User: My target is a Micromonospora protein containing an RNA polymerase sigma-70 region 2 domain. The site is a mostly helical surface that mixes hydrophobic side chains with arginines.

Target sequence: MPVSPVYVVPGPESANDLVKRVADRDRAAFGRLYRRLVRVVFIQVCEIVGRPSVAVAVTRAVFVEVWQLAPRCAVGQVDGLAWVAAIADRRAAERLREIDGPPRPSAPDTTSSSVAN

Starting minibinder, 66 residues: LSSRYYKFKSKEDKRRVMENAFVSLVLEGALFDEEGRRKAERLRALIEEYKRQGREPTVEEVERVL

Computed backbone of the complex, before any changes:
Amino acid sequence: MPVSPVYVVPGPESANDLVKRVADRDRAAFGRLYRRLVRVVFIQVCEIVGRPSVAVAVTRAVFVEVWQLAPRCAVGQVDGLAWVAAIADRRAAERLREIDGPPRPSAPDTTSSSVAN
Amino acid sequence: LSSRYYKFKSKEDKRRVMENAFVSLVLEGALFDEEGRRKAERLRALIEEYKRQGREPTVEEVERVL
């Protein structure tokens, strides 16, 4: 039994709350999540790929994936910020490999990565 | 690793390029909802005002529009 009533005040929603609402296809929640996280994601991606124009493209792909996968993410124990950050790390690393590595005939393509979309 | 080999001409050039790239991401937020559209229009107005003052907004100033 709560000792005091729940204090309901309009305030910033948590990243977890926003991801849950994005899972319910709430576009306004996605817009708020985007505005909250876009700076942090962009800086994180910039640190990995180096080129700002590439970082813009990767950042866009991160949020596309967030929108697409939020409904499948049964978010029970996943920290929404950590989840988005992991997507950013993975996509930036994949893009960096494409830029820095020479093409190989036997690259990971032959093993069907489980992280591929 | 290889991001350390990408070199800007100067620290100021790096910051300016990053700030301009970030502006494009903020403007793209207009696609998602009505609030994003209004914020993008405000950012465009802010950019025009700073242009008249002979400067560009910083990341912090852009972030305040968010």

How do they meet?

Reply: All structures and binding effects here come from computation, not measurement. The binder's first helix lays A21, F22, L25 and F32 across a patch including target Y34, V38 and F42. Binder E28, D33, E35 and E63 form salt bridges with surrounding target arginines.

User: Take that as the baseline. If the binder acquires V to W at position 17 and S to V at position 24, which way does binding move?

Reply: Sharply downward, by prediction. In the first helix, binder V17 rests on target P52, and binder S24 grazes target V56. The mutant has no reliable bound arrangement, so its contacts cannot be read. Crowding is plausible, but either change could be responsible.

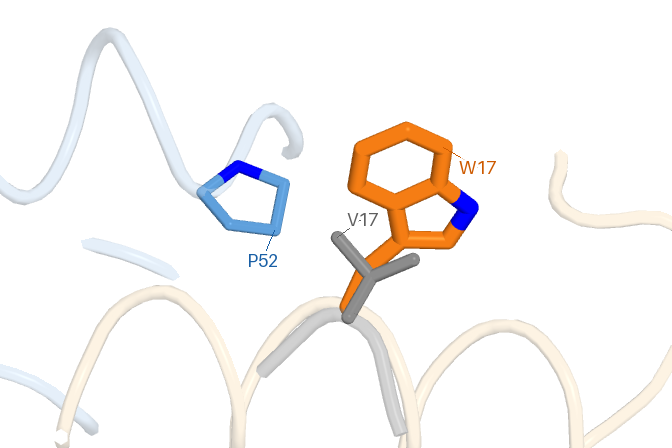
V to W at binder position 17 beside target P52, with the old side chain gray, the new one orange and the target blue. The close-ups each come from a single predicted structure, whose polar contacts are dashed; the text follows the consensus of the predictions, so the two can differ.

User: Does Y to F at position 5 make the association less stable?

Reply: No, predicted stability is about the same, and the baseline stays. Binder Y5, in a loop, has no lasting target contact. Phenylalanine, which lacks the hydroxyl, settles against target G50 without evident benefit.

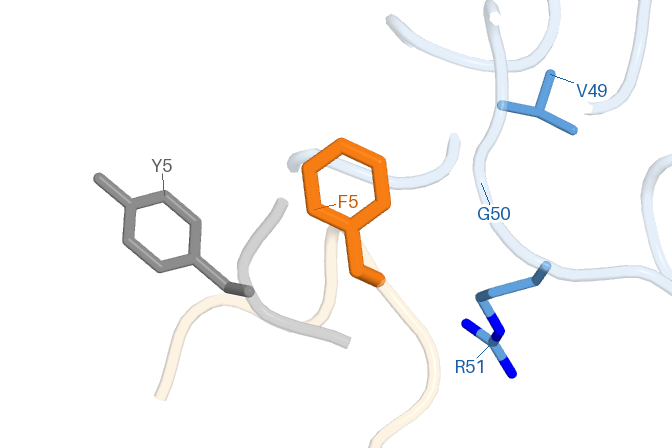
Y to F at binder position 5 near target V49, G50 and R51, with the old binder overlaid on the new pose.

User: Would E to Q at position 28 make it bind any differently?

Reply: Yes, it is predicted to bind more strongly and becomes the baseline. This first-helix residue still lies against target R60 but gives up the salt bridge, while binder V59 loses contact with target R39. Those losses do not explain the gain. Possibly a neutral amide costs less to withdraw from water than a carboxylate.

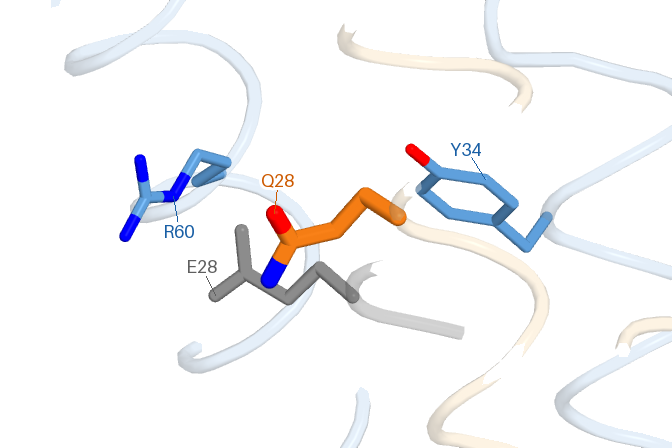
E to Q at binder position 28, with target Y34 and R60.

User: Where does a mutant with A to M at position 21 and K to E at position 39 stand?

Reply: Far behind the baseline in predicted binding. Methionine keeps the first-helix alanine's contacts with target F42 and P52 and adds target S53 and V56. Binder E39, in the second helix, adds a salt bridge to target R35. However, binder M18 leaves target F42, and binder L66 leaves target R35. The larger residue may disturb neighbouring packing, though neither change is isolated.

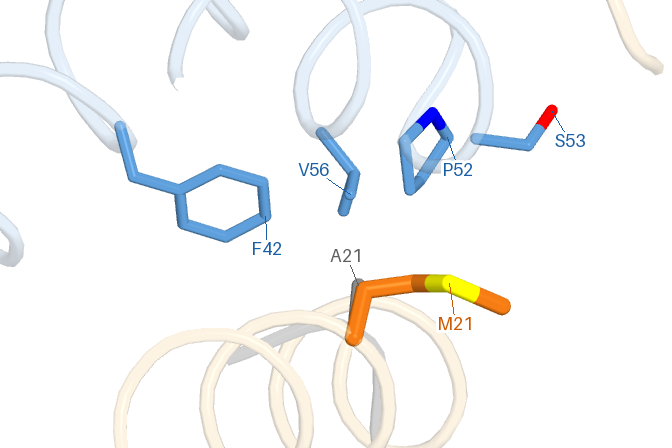
A to M at binder position 21, among target F42, P52, S53 and V56.

User: For tighter binding, is V to F at position 17 with Q to F at position 28 worth synthesizing?

Reply: Likely yes: predicted binding improves, and both changes enter the baseline. Binder F17 keeps valine's contact with target P52, while binder F28 reaches target Y34 as well as R60. An aromatic ring can suit both a tyrosine and arginine's flat charged group, although the credit belongs to the pair of changes. Binder F32 also gains target G31, while binder M18, F22 and L25 lose target C46, R39 and V56, respectively.

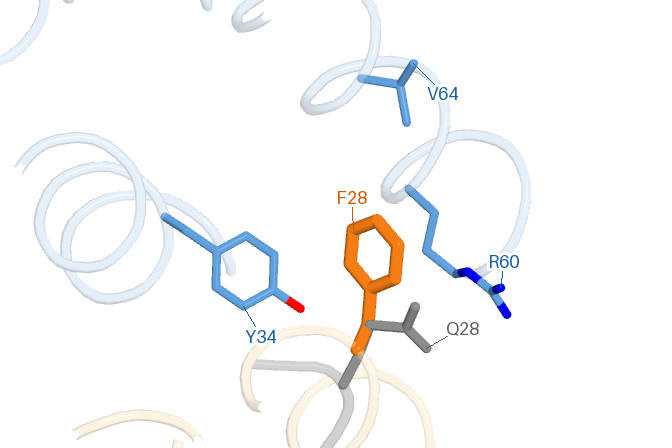
Q to F at binder position 28, with target Y34, R60 and V64.

User: Is complex formation favoured or disfavoured by R to H at position 4 with F to L at position 28?

Reply: Strongly disfavoured, as modelled. Histidine loses the loop arginine's faint touch on target E47. Binder L28 retains target R60 but not Y34, the binder shifts, and its F8 comes off target P52. The ring at 28 may help hold the binder in place, though the histidine could contribute.

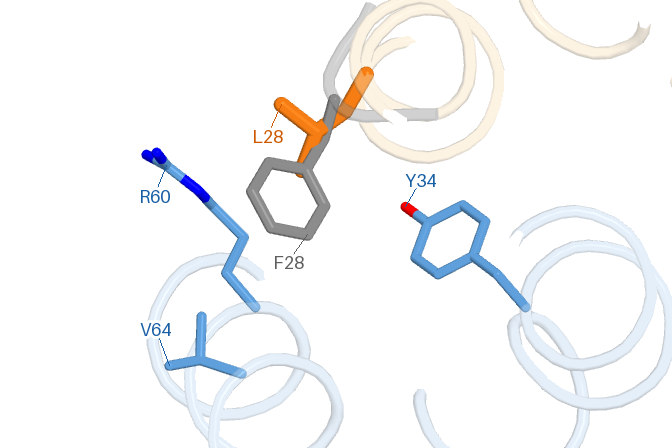
F to L at binder position 28, with target Y34, R60 and V64.

User: Suppose the baseline acquires S to E at position 3 and Y to E at position 5. Where does binding go?

Reply: Downward, the prediction says. Binder position 3 has no persistent contact either way, and glutamate at 5 loses tyrosine's light touch on target E47 and V49. Negative charge on this loop might be repelled by target E47.

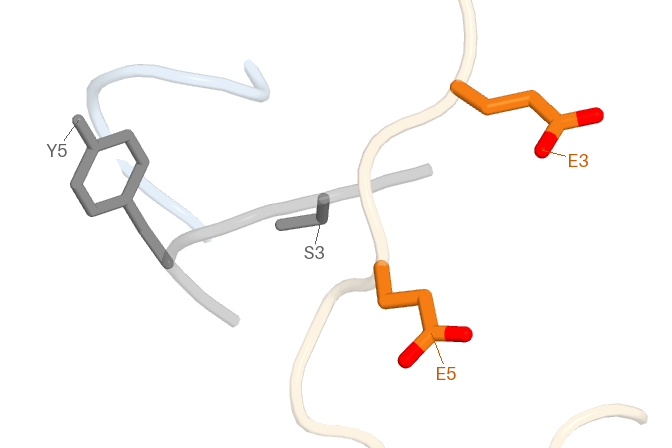
S to E at binder position 3 and Y to E at position 5, with the old binder overlaid on the new pose.

User: Does E to L at position 63 destabilize the association?

Reply: No, it is predicted to become more stable, so L63 joins the baseline. This third-helix position loses its salt bridge to target R39 but still leans on that residue, and binder F22 regains contact with it. Leucine may suit the hydrocarbon stretch of the arginine side chain.

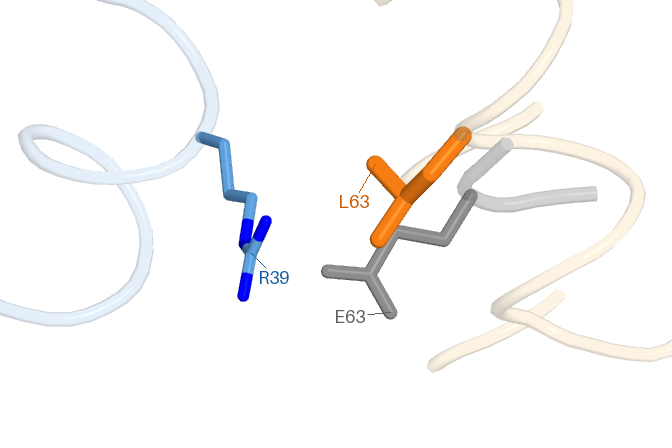
E to L at binder position 63, beside target R39.

User: Would L to G at position 66 alter binding?

Reply: Yes, weaker binding is expected. The binder's terminal leucine sits against target V38, whereas glycine only brushes target R35. Removing the side chain probably sacrifices useful hydrophobic packing.

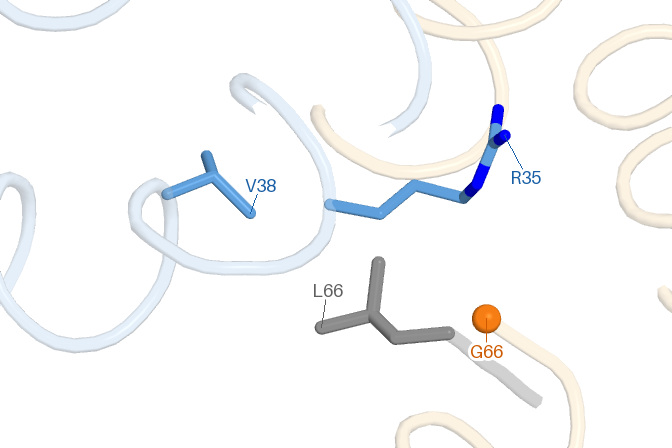
L to G at binder position 66, with target R35 and V38.

User: How does E to Y at position 19 with F to Y at position 22 compare with the baseline?

Reply: It comes out ahead in predicted binding, and both first-helix changes carry forward. Binder position 19 makes no sustained target contact before or after. Binder Y22 keeps phenylalanine's contact with target F42 but loses target R39. The contacts leave this improvement unexplained.

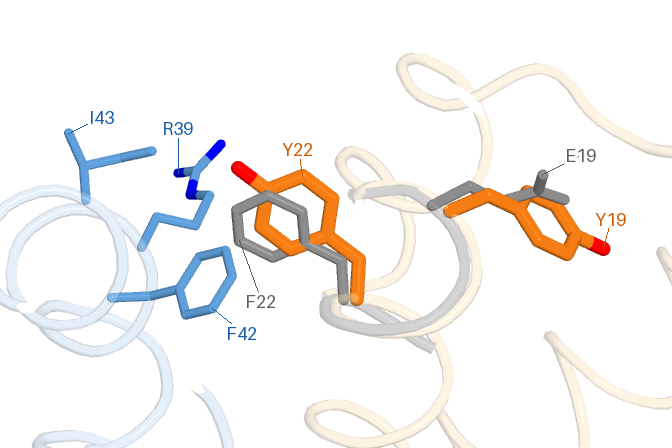
E to Y at binder position 19 and F to Y at position 22, with target R39, F42 and I43.

User: Is L to V at position 25 with F to Y at position 32 worth making?

Reply: No, it is predicted to bind far worse. Binder L25 has a backbone hydrogen bond to target Y34 and nestles against target V38 and F42; valine holds none of these. Binder F32 has a backbone hydrogen bond to target R27 and covers target F30, G31 and Y34; tyrosine just rests on target R27, with the binder positioned differently. Either the shorter side chain or the added hydroxyl could spoil the first helix's fit.

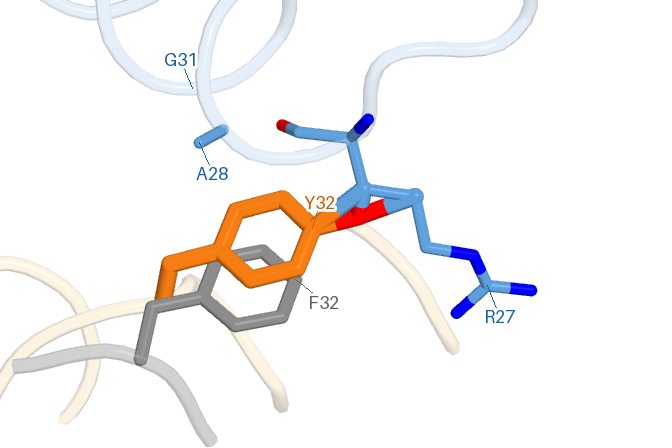
F to Y at binder position 32 near target R27, A28 and G31, with the old binder overlaid on the new pose.

User: Does L to W at position 66 favour or disfavour the complex?

Reply: Neither, by computation, so leucine stays. Tryptophan keeps target V38 and R39 and adds target R35, but binder F8 loses target P52 and binder F32 loses target G31. The gain and losses may cancel.

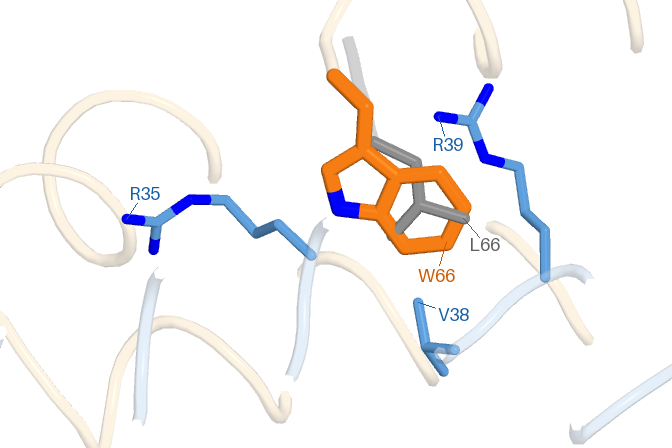
L to W at binder position 66, with target R35, V38 and R39.

User: With G to P at position 36, which direction would binding take?

Reply: A steep fall is predicted. The glycine, in the binder's second helix, skims target R35, while proline makes no stable contact. Binder E35 loses its packing and salt bridge with target R35, and binder D33 leaves target A28, although binder L66 gains target R35. Proline restricts the backbone and lacks an amide hydrogen, so it may displace its acidic neighbours.

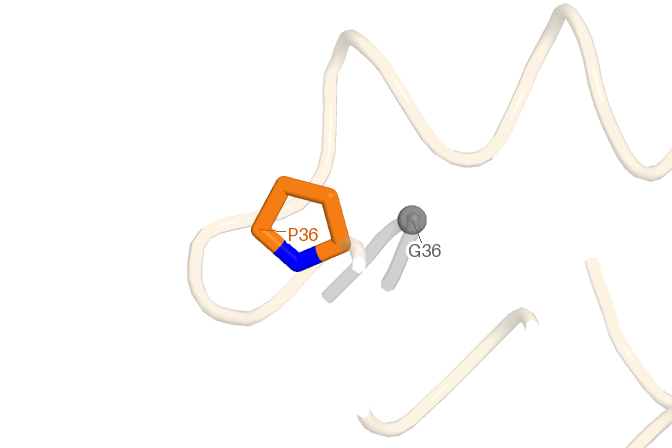
G to P at binder position 36, with the old binder overlaid on the new pose.

User: Is the association less stable with S to N at position 2 and Y to F at position 22?

Reply: No, computed stability is much the same, and the baseline holds. Asparagine loses the loop serine's marginal contact with target E47. Either ring at binder position 22 meets target F42, suggesting that the hydroxyl matters little.

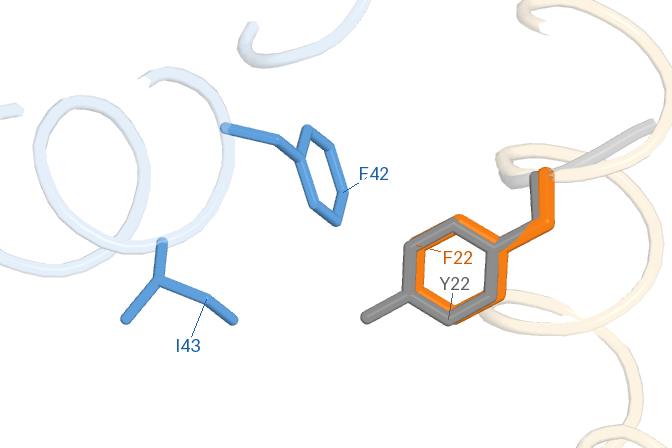
Y to F at binder position 22, with target F42 and I43.

User: Would binding differ with Y to E at position 22 and D to S at position 33?

Reply: Yes, it is predicted to be far weaker, with no dependable placement on the target. In the baseline, binder Y22 meets target F42, while binder loop residue D33 touches target A28 and pairs with target R35. Placing a charge by a hydrophobic patch and removing a salt bridge could each hurt.

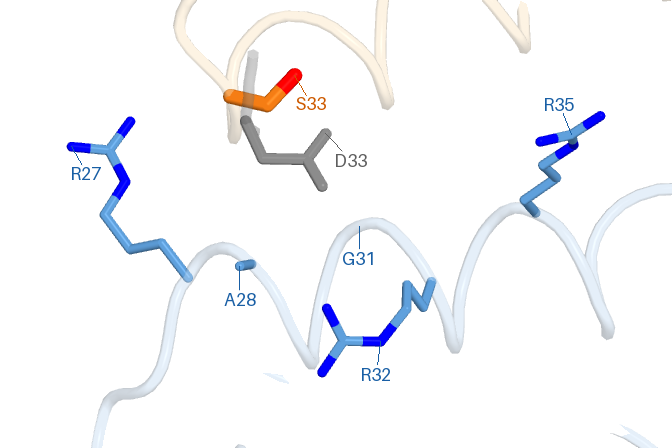
D to S at binder position 33, with target R27, A28, G31, R32 and R35.

User: Where does L to F at position 66 stand?

Reply: Level with the baseline in predicted binding, so it is not kept. Both side chains contact target V38 and R39, while binder F32 loses target G31. As with tryptophan, extra bulk seems to offer nothing.

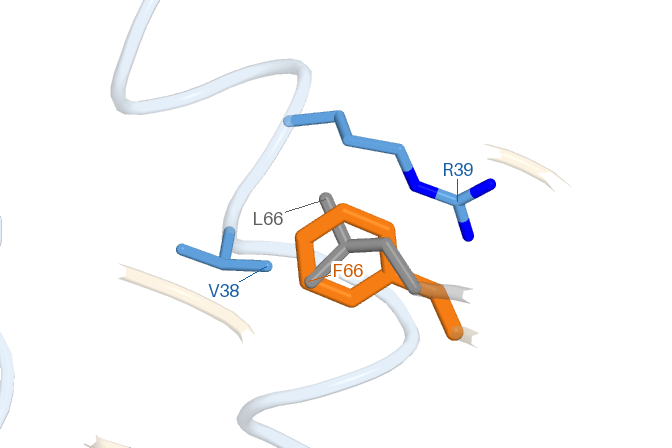
L to F at binder position 66, with target V38 and R39.

User: Should I synthesize F to E at position 32 with D to E at position 33 for tighter binding?

Reply: No, expected binding is much worse. Binder E32 loses phenylalanine's packing on target F30, G31 and Y34 and the backbone hydrogen bond, merely grazing target R27 and A28. Binder E33 keeps the salt bridge to target R35 but leaves target A28, and the binder docks differently. Losing the ring is a plausible cause, though the longer acid at 33 may contribute.

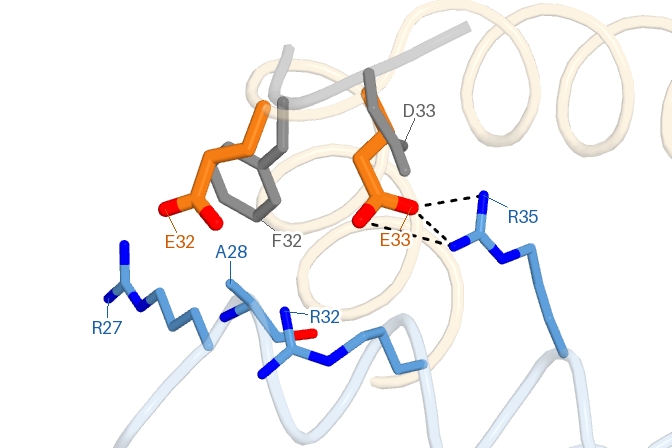
F to E at binder position 32 and D to E at position 33 near target R27, A28, R32 and R35, with the old binder overlaid on the new pose.

User: Which design is best overall?

Reply: The one carrying F17, Y19, Y22, F28 and L63. It is predicted to bind far better than the start, with a confidently modelled interface.

Its sequence: LSSRYYKFKSKEDKRRFMYNAYVSLVLFGALFDEEGRRKAERLRALIEEYKRQGREPTVEEVLRVL

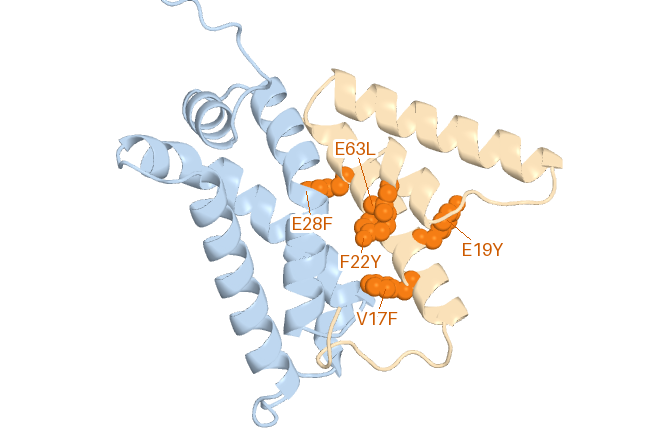
The whole final complex, with the target pale blue, the binder pale orange and side chains that differ from the start as orange spheres.

User: What does this target want from a binder?

Reply: The predictions favour a hydrophobic, aromatic face on the first helix. Binder F17, M18, A21, Y22 and L25 gather around target F42, binder F28 spans target Y34 and R60, and binder F32 covers target F30, G31 and Y34. They point to a small residue at 21, either F or Y at 22, leucine at 25 and phenylalanine at 28 and 32, though these preferences rest on paired changes.

The target's arginines appear to want different partners. Binder D33 and E35 keep salt bridges to target R35, whereas uncharged residues at binder positions 28 and 63 do better than glutamate against target R60 and R39. Binder position 66 favours a hydrophobic side chain, and leucine is enough.

The predictions argue against proline at binder position 36 and glycine at 66. Less certainly, they discourage acids at 22, at 32 or in the N-terminal loop, and tryptophan at 17 combined with valine at 24.